Researcher: The target is Cupin 2, conserved barrel, from Hyphomicrobiales, possibly a single domain of the protein.

Target sequence: MTRKILIALTIAAIAGTAFAQQSGIKRTPLQKVEFPEGYVTVSGLAELPSGGSIGRHTHPGIETGYLLEGEAVMSIDGQADKHLKAGDSYSIPAGVVHDAKAHGDKGAKVMAVWVVDKTKPLATPAP

Starting nanobody, numbered sequentially: QVQLVETGGGLVQAGGSLRLSCVASGGISSFNEMGWFRQAPGKERDFVAGINLFFDLTYYQDSVKGRFTISRDNAKNTVYLQMNSLKPEDTAVYYCKATNGGSVLVGGSDDVWGRGTLVTVSS

A model of the two together, with the target as the first chain:
Amino acid sequence: MTRKILIALTIAAIAGTAFAQQSGIKRTPLQKVEFPEGYVTVSGLAELPSGGSIGRHTHPGIETGYLLEGEAVMSIDGQADKHLKAGDSYSIPAGVVHDAKAHGDKGAKVMAVWVVDKTKPLATPAP
Amino acid sequence: QVQLVETGGGLVQAGGSLRLSCVASGGISSFNEMGWFRQAPGKERDFVAGINLFFDLTYYQDSVKGRFTISRDNAKNTVYLQMNSLKPEDTAVYYCKATNGGSVLVGGSDDVWGRGTLVTVSS
Repeated sequence: MTRKILIALTIAAIAGTAFAQQSGIKRTPLQKVEFPEGYVTVSGLAELPSGGSIGRHTHPGIETGYLLEGEAVMSIDGQADKHLKAGDSYSIPAGVVHDAKAHGDKGAKVMAVWVVDKTKPLATPAP
Repeated sequence: QVQLVETGGGLVQAGGSLRLSCVASGGISSFNEMGWFRQAPGKERDFVAGINLFFDLTYYQDSVKGRFTISRDNAKNTVYLQMNSLKPEDTAVYYCKATNGGSVLVGGSDDVWGRGTLVTVSS
């Protein structure tokens, strides 16, 4: 049975638009800088409701993030789970499958930065 | 329930331009990515262009890079494909796709497709 992974209710562009209705995750774009050559650096906020998860996926580059509010469990293939609280940071190597799930009653709010190959999709779902 | 409707196809001379539109009923805010695919007669549906609706990050099949541009207008719930320098081999039915997954390239249970719009490029 395939678990449906709910990705962000996102508020975009001019006023911030919610993108995903099934996850309840709110995403807010922050910065976009074309650097280094061949790559783009982007940052955004993700707000996961209690019990919400991003879903297993990869990026064509690195991710680093900082937990602003709440608690989350970060699952990174090949590593022990990371239990994050507000004030903690993390990094994810390029191409490594990972997932984040909000823990506790408050959900989680994460600021993340991606440095990714600008010619590829930002995220690719993984089993 | 979201539906996608493509418009803007037609007959055009080689070297010409067309702009396709894909209007999403219920808005594009419920998706993470949208994109364009095409199917030439007798061939499989093939990727053309994709856009991440969160960051406006775009990516393209090599054969259209530099000639085609994907963009969006949230106020109109529309994604566009501007096709310049058209060639006879660009002749196909063009389909709009939307997904709540991370990428239009990976199939998922939450994918939505439009009905397609025909583009014919004559020599």

Modeller: All structures and binding outcomes here are predicted from modelled complexes, not measured.

Researcher: If S109A were made, would you predict a stronger or weaker binder?

Modeller: Weaker. Ser109 in CDR3 has no stable target contact, while alanine grazes the target's Gly24 and the pose moves. These contacts don't explain the loss. The starting design remains the template.

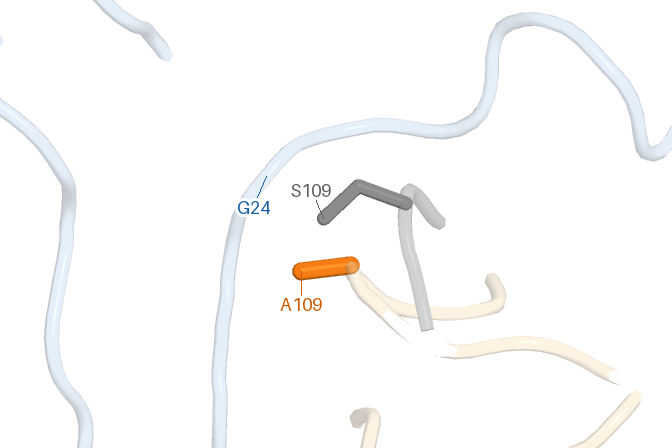
S109A near target Gly24, with the old side chain gray, the new orange and target residues blue. The close-ups each come from a single predicted structure, whose polar contacts are dashed; the text counts only contacts that most of the models share.

Researcher: Would a mutant with F54Y and G102Y beat the template?

Modeller: Probably not; it is predicted to fall short. In CDR2, Tyr54 keeps phenylalanine's packing against target Arg27 and Pro29, adds Thr28, and hydrogen-bonds to the backbone of Thr28 and Leu45. In CDR3, Gly102 only brushes target Ala123 and Pro125, whereas tyrosine packs against Arg27, Ile54, His57 and Ala123. The extra contacts don't pay off, and neither mutation can be blamed alone.

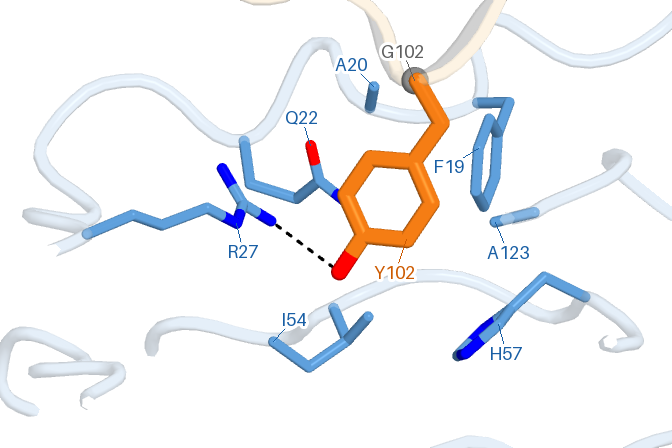
G102Y with target Arg27, Ile54, His57 and Ala123.

Researcher: Tell me whether S29F with D110N affects binding.

Modeller: It doesn't appear to in the predictions. Phe29 in CDR1 grazes target Gln22, where serine had no steady contact. Position 110 in CDR3 makes no lasting contact, charged or neutral.

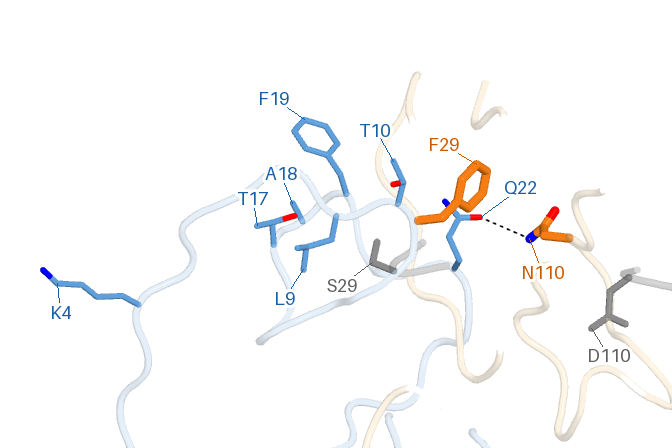
S29F and D110N with target Ala18, Phe19 and Gln22.

Researcher: Would you expect E33D to give a stronger or weaker binder?

Modeller: Neither; it is predicted to be comparable. Shortening this CDR1 acid removes its faint contact with target Pro121 and Leu122. The pose adjusts, gaining some packing and losing some: the binder's Asn32, for example, picks up target Arg27 as Phe54 releases it.

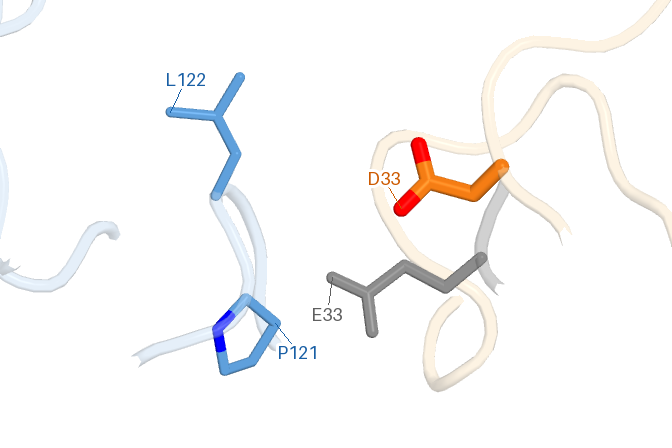
E33D with target Pro121 and Leu122.

Researcher: Assuming the F31L mutant were built, would it outperform the template?

Modeller: Probably not; they are predicted to be even. Neither side chain at this CDR1 position holds a target contact, so the ring seems dispensable.

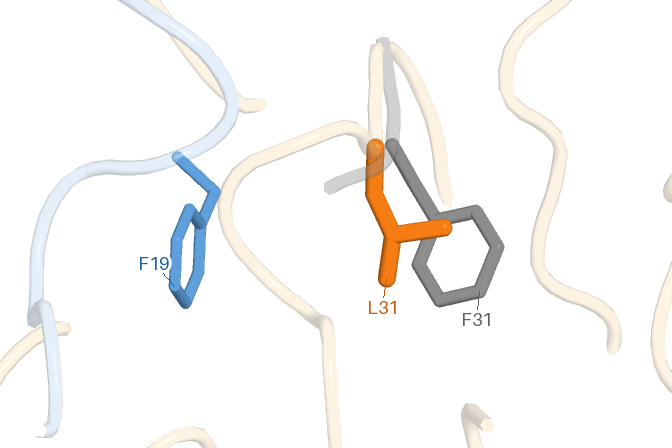
F31L with target Phe19.

Researcher: Does F54E with Y59F affect binding?

Modeller: Not appreciably, as modelled. Glu54 still lies against target Arg27 and Pro29, without forming a salt bridge. Also in CDR2, Phe59 loses tyrosine's contact with target Thr119 but keeps Lys120 and Pro121, suggesting that the ring matters more than the hydroxyl.

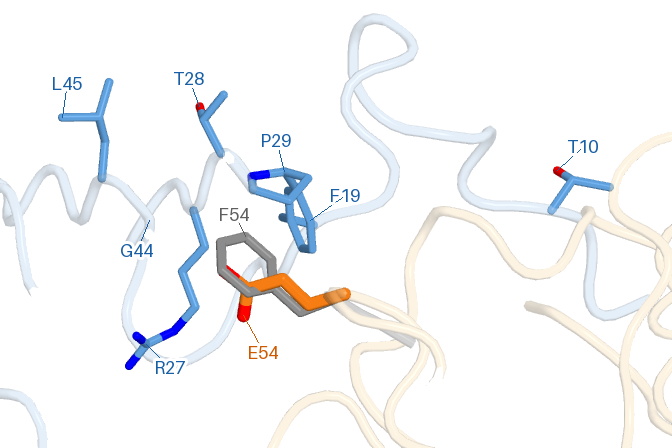
F54E with target Arg27, Thr28 and Pro29.

Researcher: With Y59N, is the binder stronger or weaker?

Modeller: Much weaker, by prediction, and no reliable pose emerges. Tyr59 rests against the target loop at Thr119, Lys120 and Pro121. Small, polar asparagine probably cannot replace a flat ring against proline and lysine's hydrocarbon stem.

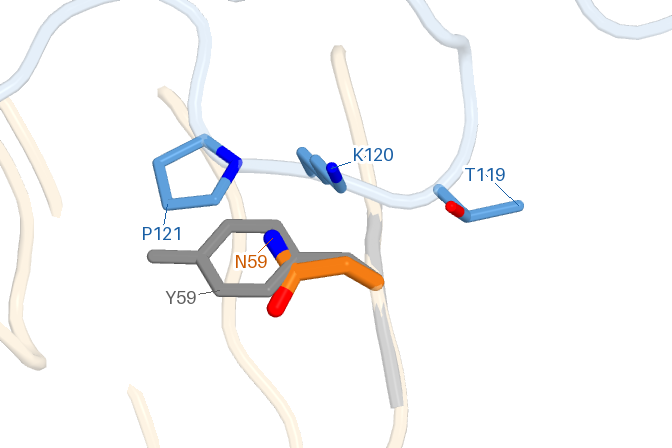
Y59N overlaid on the template's pose, with target Thr119, Lys120 and Pro121.

Researcher: Would E33Y plus L57M beat the template?

Modeller: Probably not; it is predicted to fall far short, with no dependable pose. Glu33 only skims target Pro121 and Leu122, while Leu57 in CDR2 nestles against Lys32, Val40, Val42 and Leu122. A bulky ring at 33 or an unbranched chain at 57 could disturb that fit, but the pair can't tell us which.

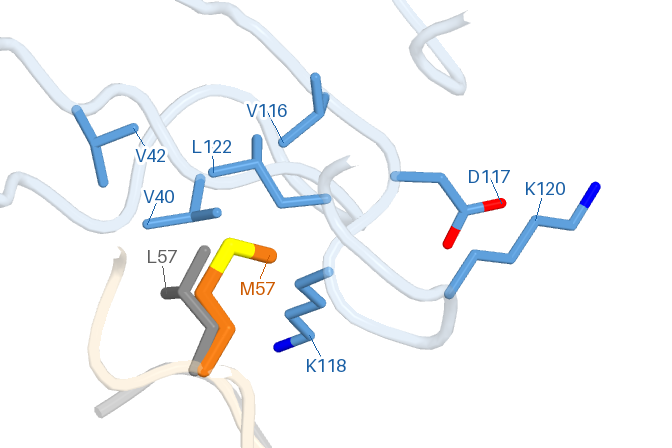
L57M overlaid on the template's pose, with target Val40, Val42 and Leu122.

Researcher: Tell me whether N100Y changes binding.

Modeller: It doesn't appear to in the model. Asn100 in CDR3 brushes target Phe19, Ala20 and Gln22. Tyrosine packs against Gln21 instead, with no evident benefit.

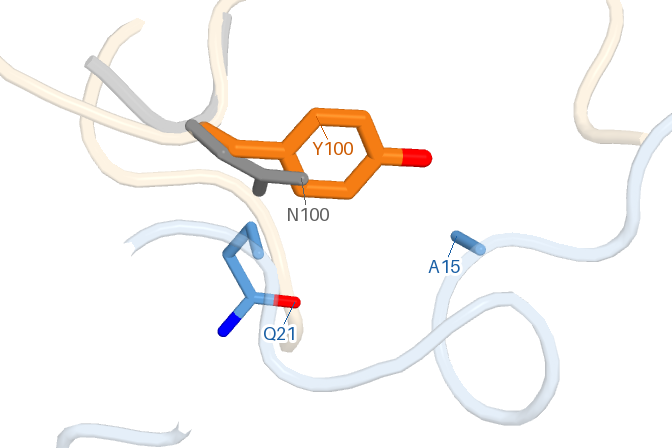
N100Y with target Ala15 and Gln21.

Researcher: Would you call the F54H mutant stronger or weaker?

Modeller: Neither; predicted binding is similar. Histidine keeps target Arg27 but gives up Pro29, while the binder's Phe55 gains target Gly44. Position 54 seems not to need phenylalanine.

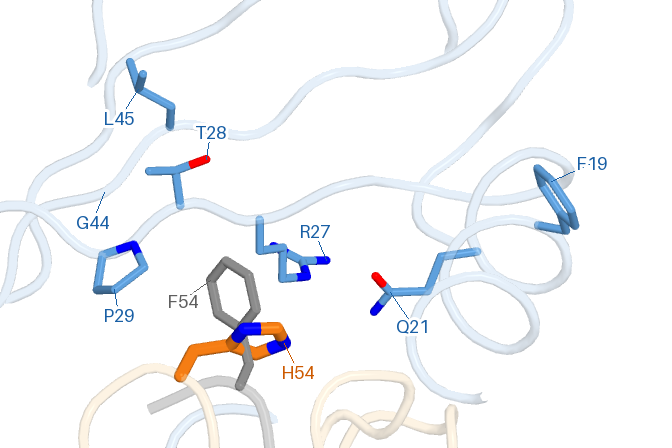
F54H with target Arg27, Pro29 and Gly44.

Researcher: Assuming F54I and V106Y were combined, would that beat the template?

Modeller: Most likely, yes, by prediction. Ile54 keeps target Arg27 and releases Pro29, and the binder's Phe55 gains target Gly44. In CDR3, Tyr106 extends valine's contact with target Pro125 to Thr124. Aromatic rings suit proline, and F54H made similar contact changes without a gain, so tyrosine may be helping, but neither mutation is isolated. Both enter the template.

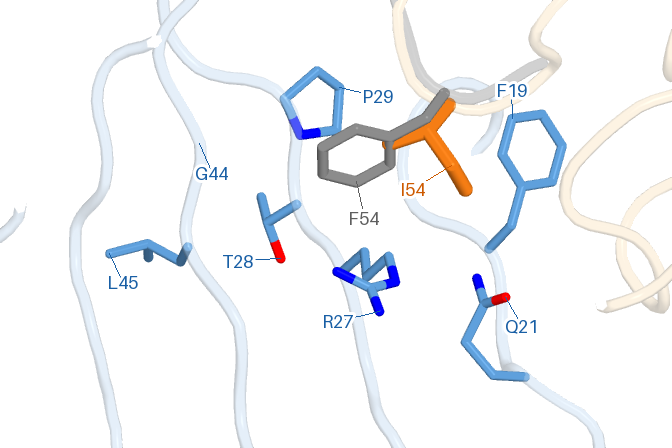
F54I with target Arg27, Pro29 and Gly44.

Researcher: Does N52Y affect binding?

Modeller: It seems to: predicted binding weakens sharply. Asn52 in CDR2 just reaches target Leu122, and tyrosine packs against it. The pose shifts, with the binder's Phe55 gaining target Ser43 and Leu57 gaining Lys32. Those gains don't explain the drop, though the ring might crowd this part of the interface.

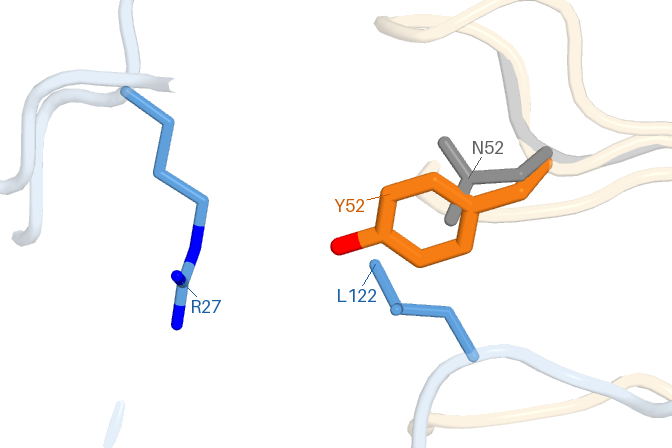
N52Y with target Arg27 and Leu122.

Researcher: Would F31G with Y59W make a stronger or weaker binder?

Modeller: A far weaker one is predicted. Position 31 still has no steady contact. Trp59 covers target Thr119, Lys120 and Pro121, whereas this template's tyrosine covers only the last two. Glycine might loosen CDR1, or the larger ring might fit poorly; the contacts don't settle it.

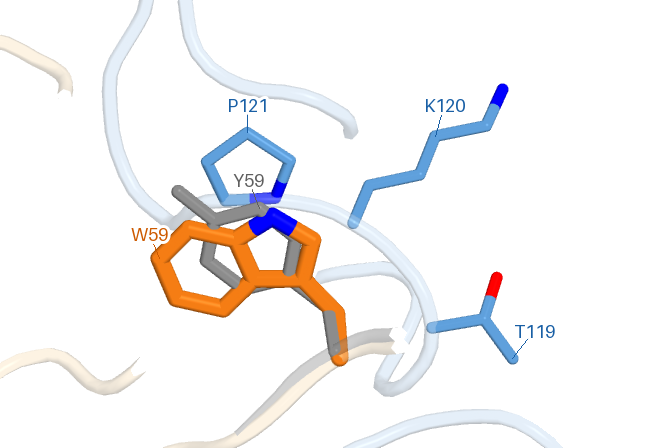
Y59W with target Thr119, Lys120 and Pro121.

Researcher: Would the S30T mutant beat the template?

Modeller: Probably not; they come out level in the predictions. Neither small hydroxyl side chain at this CDR1 position engages the target steadily.

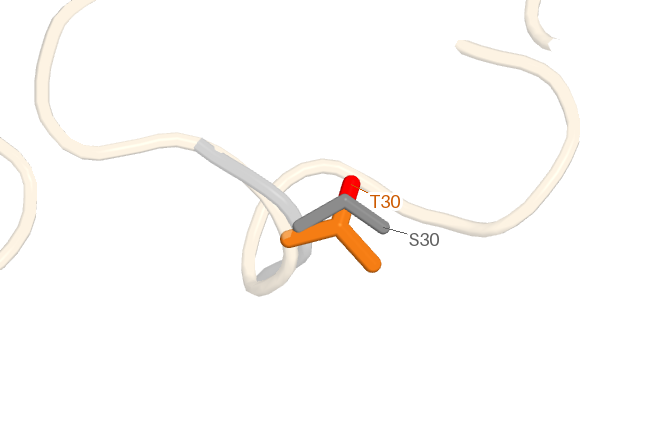
S30T, with no target residue close enough to draw.

Researcher: Tell me whether E33L affects binding.

Modeller: It seems to: predicted binding weakens greatly, and no trustworthy pose remains. Glutamate's light touch on target Pro121 and Leu122 hardly explains that. Since aspartate was tolerated, while leucine and the tyrosine-containing pair were not, position 33 may need an acidic or compact polar residue.

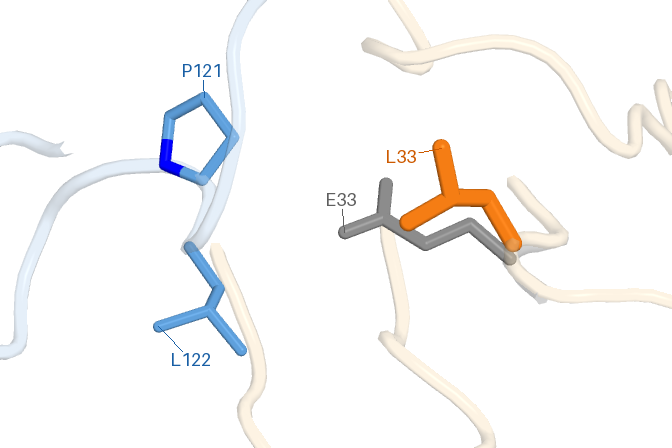
E33L overlaid on the template's pose, with target Pro121 and Leu122.

Researcher: If G102W were made, would the binder be stronger or weaker?

Modeller: Stronger, as predicted, so it joins the template. Glycine merely brushes target Ala123 and Pro125. Tryptophan packs against both, plus target Gln21, Ile54, Gly55 and His57, although the binder's Phe55 loses its backbone hydrogen bond to target Lys32. The broad ring plausibly fills space between target loops. Tyrosine here accompanied a loss, but alongside F54Y and on the earlier template, so we can't say any aromatic would do.

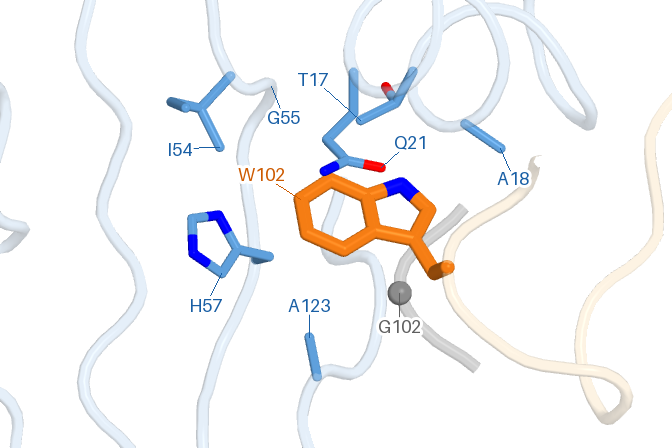
G102W with target Gln21, Ile54, Gly55, His57 and Ala123.

Researcher: Which design is best overall?

Modeller: The one carrying F54I, V106Y and G102W. It is predicted to bind far better than the start, with a confidently modelled interface.

Final sequence: QVQLVETGGGLVQAGGSLRLSCVASGGISSFNEMGWFRQAPGKERDFVAGINLIFDLTYYQDSVKGRFTISRDNAKNTVYLQMNSLKPEDTAVYYCKATNGWSVLYGGSDDVWGRGTLVTVSS

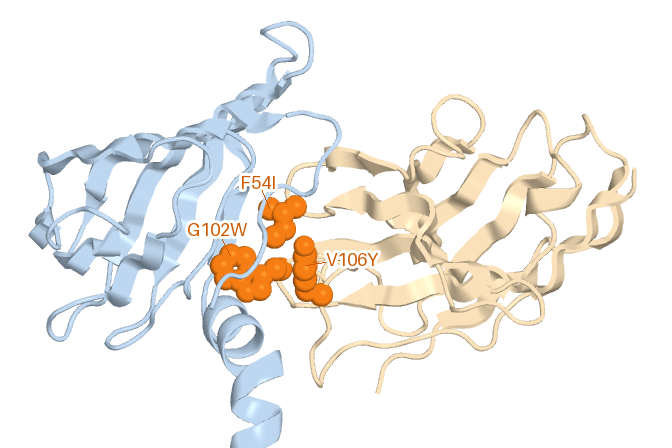
The final complex, with the target pale blue, the binder pale orange and the mutated side chains as orange spheres.

Researcher: What does this target want from a binder?

Modeller: The predictions favor a largely hydrophobic CDR2. Phe55 packs against target Pro29, Val42, Gly44, Trp114 and Leu122, and Leu57 against Lys32, Val40, Val42 and Leu122. Between them, acidic Asp56 forms a salt bridge and a backbone hydrogen bond with target Lys32. None of these three is varied alone, so their roles are inferred from contacts. Position 59 seems to need a tyrosine-sized ring against target Lys120 and Pro121, while position 54, beside target Arg27, is more permissive.

In CDR3, the predictions favor tryptophan at 102, spanning the target loops around His57 and Ala123. Leu105 rests on target Pro121, and Tyr106, favored together with Ile54, covers target Thr124 and Pro125.

They argue against asparagine at 59, leucine at 33, tyrosine at 52 and alanine at 109, and against the pairs F54Y with G102Y, E33Y with L57M, and F31G with Y59W. Added contacts alone are no guarantee of better predicted binding.